The target is a nucleoside phosphorylase domain-containing protein, possibly just one domain of it, from unclassified Candidatus Margulisiibacteriota.

Target sequence: MPKKILIAAALKIEIAPFCKHLNAKLVSSNKNLTVYQSTLENICVTIANFGVGNAFNKNLKQFDMQSIDAAFLIGMAGGLKTQQKIGDIAFPENIISVTTKNLSEVKHPSENFLYKLKTIRPAGNILCTNKIINNAEKKALAPDVDFVDMESYHFCNNCVTRDIPFLVIKALSDNLTTQFPKLEFLIGNPFKKDFWKSFFYFLKNPRELFWLWKMYKNMDKAVNANYKSVLAVIQELFAK

The binder is a 112-residue nanobody, numbered sequentially along its chain.

Starting sequence: EVQLVESGGGLVQAGGSLRLSCVASGIILSEFLNAWYRQPPGNERDWVATILLERPSYADSVKGRFTVSRDNAKNTLYLQMNSLEPEDTATYYCWDFENSIWGQGTLVTVSS

Predicted structure:
Amino acid sequence: MPKKILIAAALKIEIAPFCKHLNAKLVSSNKNLTVYQSTLENICVTIANFGVGNAFNKNLKQFDMQSIDAAFLIGMAGGLKTQQKIGDIAFPENIISVTTKNLSEVKHPSENFLYKLKTIRPAGNILCTNKIINNAEKKALAPDVDFVDMESYHFCNNCVTRDIPFLVIKALSDNLTTQFPKLEFLIGNPFKKDFWKSFFYFLKNPRELFWLWKMYKNMDKAVNANYKSVLAVIQELFAK
Amino acid sequence: EVQLVESGGGLVQAGGSLRLSCVASGIILSEFLNAWYRQPPGNERDWVATILLERPSYADSVKGRFTVSRDNAKNTLYLQMNSLEPEDTATYYCWDFENSIWGQGTLVTVSS
């Protein structure tokens, strides 16, 4: 039987390199869930974005994972250490959430793959949270947390509950020193329906345009680095 | 209403000790991550100590002198401060990560 793999992410931009390079075919699409199918040698690859926040959790819980041999959570993460660079791989050993009350609730990548891996090894701690982390909070987290994301803990819980082997492999789209455009551009362009308002805003605020461009450049670098590392891991584990 | 209330601050001589308390009301204090910060006069708020689950971490300037702890049954976060120095003079704030809330602060003054 061919191996069947799920590649899961929150956002379409995070799965785009896989869809492009594997010539994936659209299977279904709705507001918060888009599913593609492809093959890589003798590996059947399902590629899906599940949305953000509650949508991610809801869609993942209802998603049919019967006959999936391995599931990969991919995408972008934030870094909390000064030595980290955009595009660095986040392959956490420990996955924690604000709801984690003790060490027994910490989640880990599936052990049954790790003895085969030679290219990269899991290391460090990822905190799964929906909150925007300000500079003061980053200082409190940095001694014990290497990465932050919004999906990892929920993904791991789902896989553990269903007895699905899994890995979490992300790439950094920001670090401790990354500057962002103002909050309104982080949650959406308030002027996107009005070209002239957007045009005049950036005429008055050229540094905001620079930071917006920088943000997209960082995201592009991260998703491509993520694609390369995840592909290498899949080939190491499942291809012959 | 939801709030964190610090207490235990005051004036102390260098070399002395104080124990700060932070009691949560209107919420259950996170069992996950809590921290202490301090704001020296005329300076920005800076990190002092974190307790993540059961693991404490400290800023270099206080390591070995300060101890953070949490009593979940009493819904209280503590900071034991020993061997106090004049440089420790600040308003101390507790913080709860899950609820993203700060306390009002308690002033600690360390005299020579």
């Amino acid at each position: 039987m061919p191996k069947k793999i799920l590649i899961a992410a929150a956002l379409k931009i995070e799965i785009a390199p896989f869809c492009k390079h594997l010539n994936a075919k659209l299977v279904s699409s709705n507001k918060n869930l888009t599913v593609y199918q492809s093959t890589l040698e003798n590996i059947c690859v399902t590629i899906a974005n599940f949305g953000v926040g509650n949508a991610f959790n809801k869609n993942l819980k209802q998603f049919d994972m019967q006959s999936i041999d391995a599931a990969f959570l991919i995408g972008m993460a934030g870094g909390l250490k000064t030595q980290q660079k955009i595009g660095d791989i986040a392959f956490p050993e420990n996955i924690i959430s604000v709801t984690t009350k003790n060490l027994s609730e910490v989640k880990h990548p599936s052990e049954n793959f790790l003895y085969k891996l030679k290219t990269i090894r899991p290391a460090g701690n990822i905190l799964c949270t929906n909150k925007i982390i300000n500079n003061a909070e980053k200082k409190a987290l940095a001694p014990d947390v290497d990465f932050v994301d919004m999906e990892s803990y929920h993904f791991c819980n789902n896989c553990v509950t269903r007895d699905i082997p899994f890995l979490v492999i992300k790439a950094l789209s920001d670090n401790l020193t990354t500057q962002f455009p103002k909050l309104e551009f982080l949650i959406g362009n308030p002027f996107k329906k009005d070209f002239w308002k957007s045009f005049f805003y950036f005429l008055k605020n050229p540094r905001e345009l620079f930071w917006l461009w920088k943000m997209y450049k960082n995201m592009d670098k991260a998703v491509n680095a993520n694609y390369k590392s995840v592909l290498a891991v899949i080939q190491e584990l499942f291809a012959k | 209403e939801v709030q964190l209330v610090e207490s235990g601050g005051g004036l102390v001589q260098a070399g002395g000790s104080l124990r700060l308390s932070c009691v949560a009301s209107g919420i259950i204090l996170s069992e996950f991550l809590n921290a202490w910060y301090r704001q020296p006069p005329g300076n920005e708020r800076d990190w002092v100590a974190t307790i993540l689950l059961e693991r404490p971490s400290y800023a270099d300037s206080v390591k070995g002198r300060f101890t953070v702890s949490r009593d979940n049954a009493k819904n209280t976060l503590y900071l034991q401060m020993n061997s106090l120095e004049p440089e420790d003079t600040a308003t101390y704030y507790c913080w709860d990560f899950e609820n993203s809330i700060w306390g009002q602060g308690t002033l600690v003054t360390v005299s020579s």

The target's site includes a helical stretch from Ala136 to Leu141, strand residues such as Val98, Leu103, Glu105 and Leu127, and loop residues such as Lys131, Pro143 and Asp144. All structures and outcomes here are computed, not measured, with each effect found by comparing predicted complexes. The starting design is the first running best.

Problem. The binder's Leu33 (CDR1) rests on the target's Leu141, and its Trp95 (CDR3) on Glu137 and Ala140. Would the L33W, W95K mutant bind more weakly or more strongly than the running best?

Solution. Much more weakly, the prediction says. No reliable binding arrangement emerges. Crowding at 33 or loss of the broad ring at 95 could be responsible.

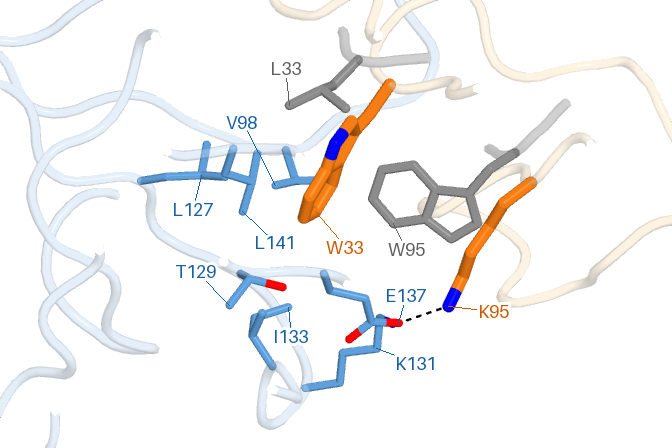
L33W and W95K near the target's Glu137 and Leu141, with old side chains gray, new ones orange and target residues blue. These views use one predicted model apiece and draw its polar contacts as dashes; the description keeps to bonds found in a majority of the models.

Problem. The binder's Glu98 (CDR3) grazes the target's Val98 and Lys131. Suppose E98D were introduced. What would happen to binding?

Solution. It is predicted to weaken. The shorter aspartate brushes only Val98. The binder's Tyr37 gains a hydrogen bond to the target's Ala140 backbone, but its Trp47 loses packing on Lys139 and Ala140, and its Ser57 on Pro143, which may explain the decline.

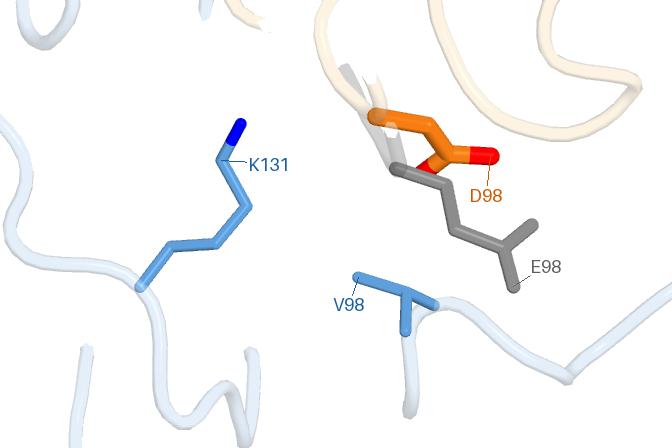
E98D beside the target's Val98 and Lys131.

Problem. The binder's Leu52 (CDR2) lies against the target's Asp144. If you tried L52G, what outcome would you anticipate?

Solution. A predicted improvement, making this mutant the running best. Glycine hardly reaches Asp144, and the binder's Phe32 and Leu53 shed some packing. The contacts do not explain the gain.

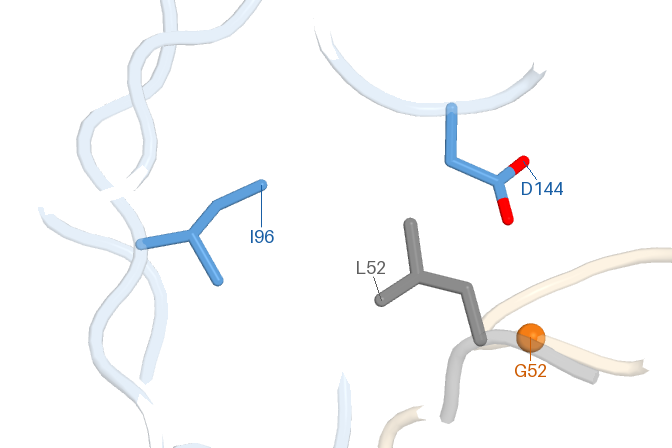
L52G near the target's Ile96 and Asp144.

Problem. In the binder, Leu33 meets the target's Leu141, and Trp95 meets Glu137 and Ala140. Phe97 covers the target's Val98, Leu127, Lys131, Ile133 and Leu141, and the backbones of Phe97 and Glu98 hydrogen-bond to Lys131. Would L33W, W95Y, F97Q and E98I together weaken or strengthen binding?

Solution. They are predicted to weaken it greatly, leaving no credible complex. Polar glutamine seems ill suited to a largely hydrophobic patch, though any of these mutations could contribute.

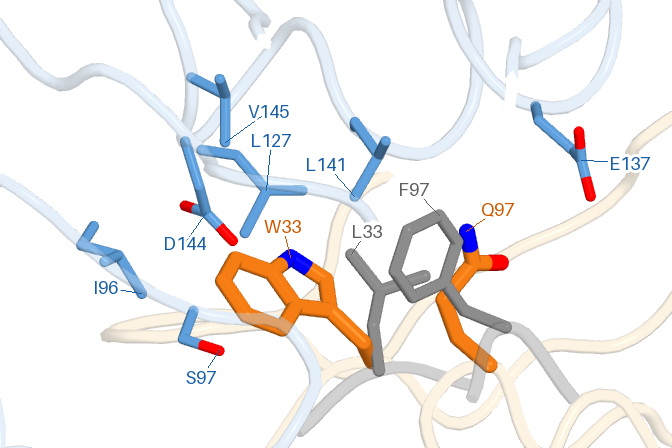
F97Q and L33W near the target's Leu127, Glu137 and Leu141.

Problem. The binder's Ser57 (CDR2) sits against the target's Pro143. Suppose S57I were introduced. How would binding respond?

Solution. It is expected to weaken sharply, and the binder finds no dependable placement. Since this mutation acts alone, the space beside the proline is probably too tight for a larger, branched side chain.

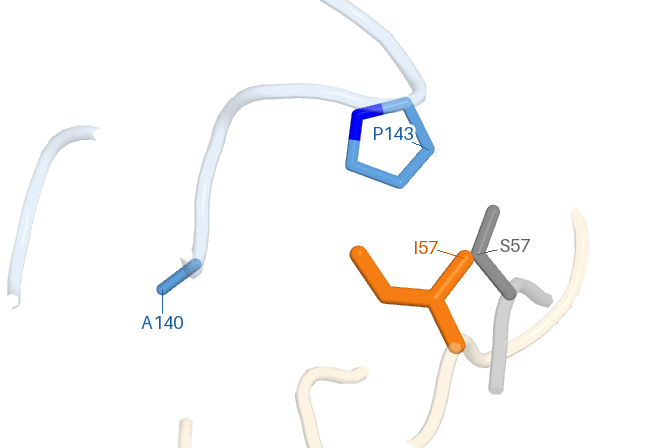
S57I beside the target's Ala140 and Pro143.

Problem. The binder's Leu53 (CDR2) now touches the target's Leu103, while its Phe97 covers the patch around Val98 and Leu127. What would you anticipate from L53K with F97D?

Solution. A steep predicted decline, with no convincing docking. Burying aspartate among hydrophobic residues is usually costly, making F97D the likelier cause, although it is not tested alone.

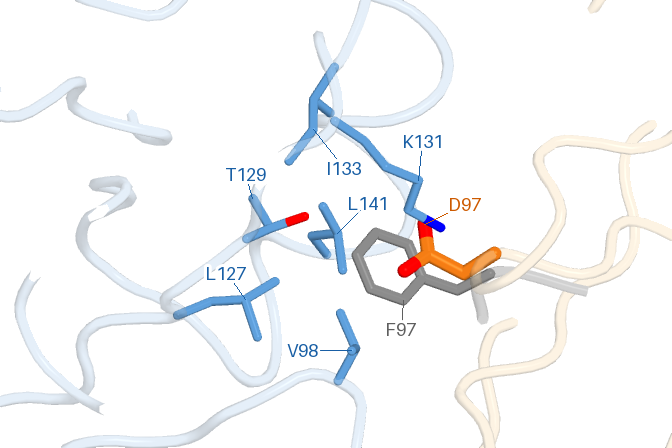
F97D, overlaid on the earlier design's pose, near the target's Val98, Leu127 and Leu141.

Problem. In the running best, which carries L52G, the binder's Glu98 makes a backbone hydrogen bond to the target's Lys131. Would an E98D mutant of this design bind more weakly or more strongly?

Solution. Far more weakly, by prediction. Asp98 loses that bond and only skims the target's Val98. Aspartate has the same backbone atoms as glutamate, so the loop may be settling differently in this background.

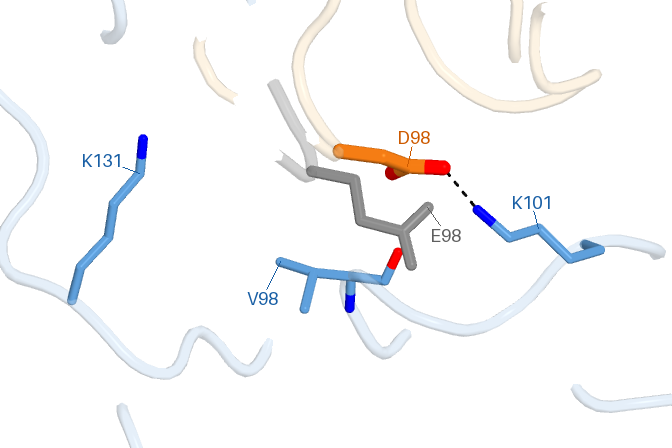
E98D near the target's Val98, Lys101 and Lys131.

Problem. The binder's Glu31 (CDR1), Leu33 and Leu53 lean on the target's Lys101, Leu141 and Leu103, respectively, and its Glu98 backbone bonds to Lys131. Suppose E31K, L33A, L53R and E98D were introduced together. What would happen?

Solution. Binding is predicted to improve, and all four mutations enter the running best. Arg53 packs against the target's Ile96, Leu103 and Asp144 and forms salt bridges with Glu105 and Asp144. Lys31 has no lasting contact, Ala33 just brushes Leu141, and Asp98 keeps the backbone bond to Lys131.

Elsewhere in the binder, Trp95 gains packing on the target's Leu141, Phe97 loses its bond to Lys131, and Glu54 presses against the like-charged Asp144. Arginine's fit to the acidic pair is a plausible source of the gain, but no mutant isolates it. E98D, unfavorable alone, is tolerated in this company.

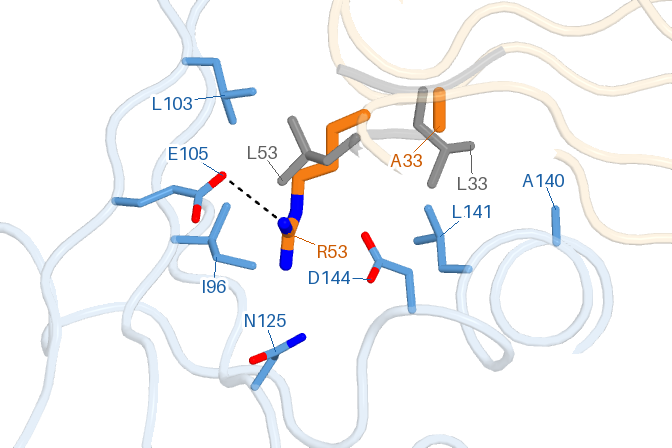
L53R and L33A near the target's Leu103, Glu105, Leu141 and Asp144.

Problem. The binder's Trp95 spans the target's Glu137, Ala140 and Leu141. If you tried W95N, what would you expect?

Solution. A large predicted decline. Asn95 holds no steady contact and the binder shifts. Its Phe32 leaves the target's Ile96 and Leu127, and its Tyr37 loses a hydrogen bond to the Ala136 backbone. The large ring probably seats the binder on the helix, consistent with the earlier mutants carrying lysine or tyrosine here.

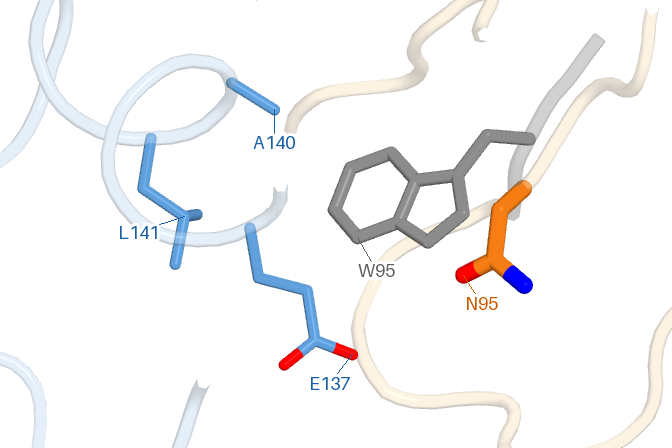
W95N beside the target's Glu137, Ala140 and Leu141.

Problem. The binder's Ser100 (CDR3) lightly touches the target's Lys131. Would the S100T mutant bind more weakly or more strongly than the running best?

Solution. More weakly, in the model. Thr100 packs on Lys131, but the binder's Phe97 stops doing so. The added methyl group may disturb a more useful contact than it makes.

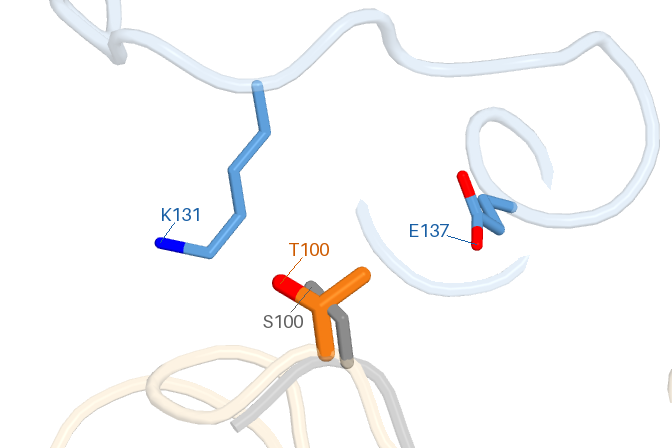
S100T near the target's Lys131 and Glu137.

Problem. The binder's Ala35 grazes the target's Ala140, and its Ser57 rests on Pro143. Suppose A35F and S57T were introduced. What would happen to binding?

Solution. It is predicted to weaken severely, with no trustworthy complex. Both mutations add bulk near the end of the target's helix, and threonine branches as isoleucine does in S57I. Either could crowd the interface.

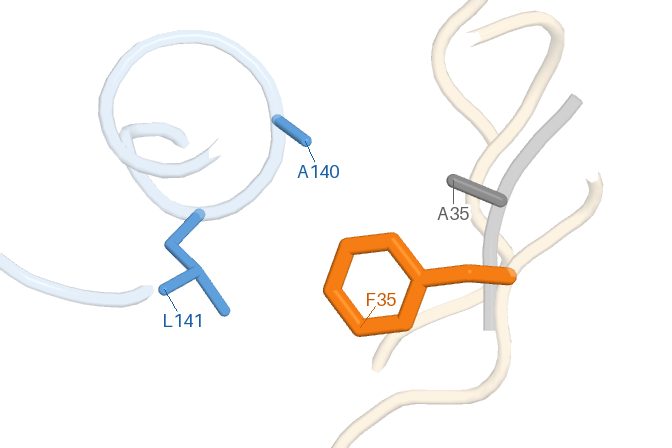
A35F beside the target's Ala140 and Leu141.

Problem. The binder's Thr50 (CDR2) packs on the target's Ala140 and hydrogen-bonds to its backbone, while the binder's Asp98 backbone bonds to Lys131. What would you anticipate from T50W with D98I?

Solution. A large computed decline, and no reliable placement. Tryptophan removes a hydroxyl and adds bulk at a close contact, while isoleucine may reshape CDR3. Their effects cannot be separated.

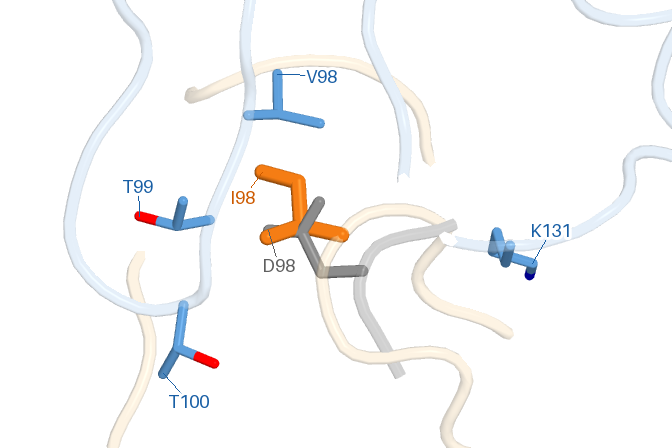
D98I near the target's Val98, Thr100 and Lys131.

Problem. The binder's Phe32 (CDR1) nestles among the target's Ile96, Val98, Leu103, Leu127, Leu141 and Val145. Its Thr50 bonds to Ala140, Arg53 pairs with Glu105 and Asp144, and Ser100 brushes Lys131. Would F32Y, T50Y, R53F and S100D together weaken or strengthen binding?

Solution. The modelled binding is far weaker, with no clear docking. Possible causes include a hydroxyl buried in a hydrophobic pocket at 32, crowding at 50 and the removal of salt bridges at 53.

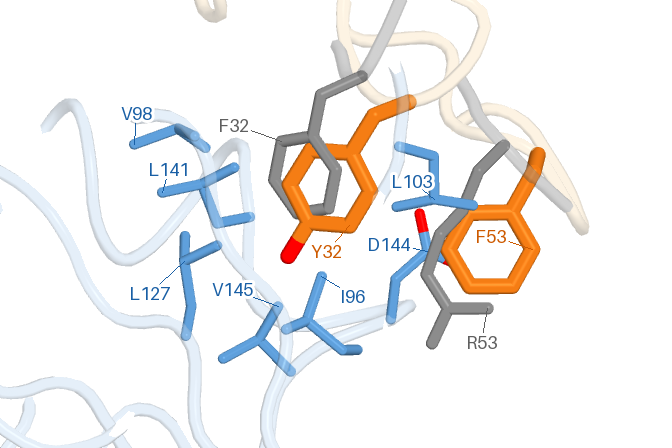
F32Y and R53F near the target's Val98, Leu103, Leu127 and Asp144.

Problem. Neither Asn34 (CDR1) nor Gly52 of the binder keeps steady contact with the target. Suppose N34V and G52I were introduced. What would happen?

Solution. Binding is expected to improve, and this mutant becomes the running best. Ile52 packs on the target's Leu141 and Asp144, while Val34 stays out of contact. The binder's Glu54 withdraws from Asp144, probably easing repulsion, and its Phe97 leaves Ile133.

Since glycine outperforms leucine at 52, bulk alone is an unlikely explanation. Isoleucine's shape may suit the altered surroundings, or Val34 may help from within the fold.

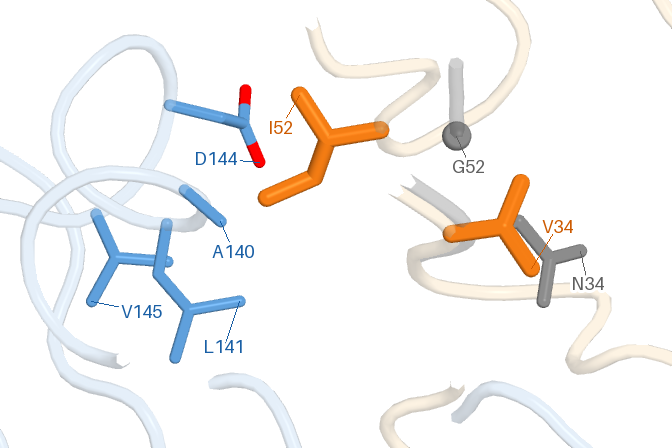
G52I and N34V near the target's Leu141, Asp144 and Val145.

Problem. The binder's Phe32 touches the target's Val98, Leu103 and Leu127. Its Ala35 skims Ala140, Ser57 meets Pro143, and the Asp98 backbone bonds to Lys131. What would you anticipate from F32W, A35D, S57K and D98E together?

Solution. A steep predicted decline, without a credible complex. Every side chain grows, and new charges appear at 35 and 57 beside nonpolar target residues. Crowding or charge burial is plausible, but no single cause is established.

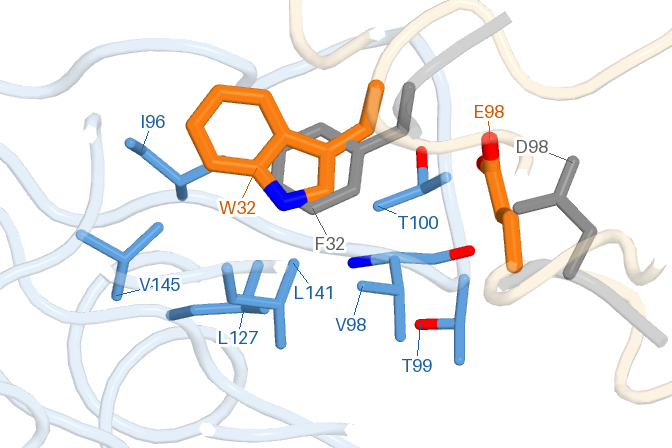
F32W and D98E near the target's Val98, Thr100 and Leu127.

The best design overall is the mutant that adds N34V and G52I. Relative to the start it carries E31K, L33A, N34V, L52I, L53R and E98D, and it is predicted to bind far better, with a confidently modelled interface.

Final sequence: EVQLVESGGGLVQAGGSLRLSCVASGIILSKFAVAWYRQPPGNERDWVATIIRERPSYADSVKGRFTVSRDNAKNTLYLQMNSLEPEDTATYYCWDFDNSIWGQGTLVTVSS

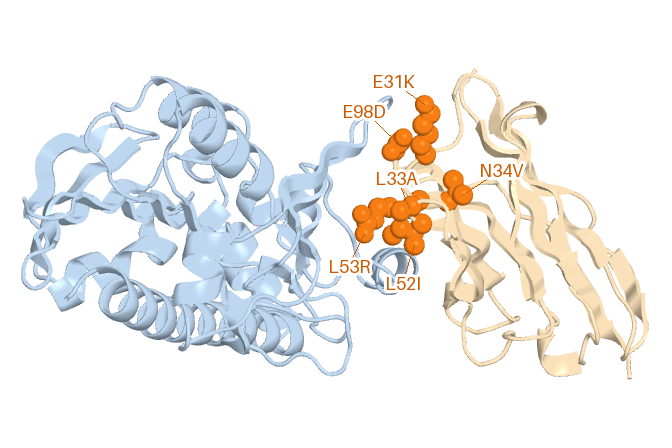
The final complex, with the target pale blue, the binder pale orange and side chains that differ from the start as orange spheres.

The predictions favor a binder with aromatic rings on the target's hydrophobic surface: Phe32 and Phe97 over Val98 and Leu127, and Trp95 across Glu137, Ala140 and Leu141. The binder's Tyr37 and Thr50 hydrogen-bond to the helix backbone, with Trp47 packed alongside and Ile52 against Leu141. Around this core, the favored design matches charges, pairing its Arg53 with the target's Glu105 and Asp144, Arg55 with Asp144, and Asp46 with Lys139. Its Asp98 backbone and Ser100 hydrogen-bond to the target's Lys131.

Single mutations argue for keeping tryptophan at binder position 95 and small serines at 57 and 100, and against shortening Glu98 on its own. Less certainly, because the evidence comes from combined mutations, the predictions disfavor large side chains at 33, 35 and 50, tyrosine or tryptophan at 32, and polar replacements for Phe97.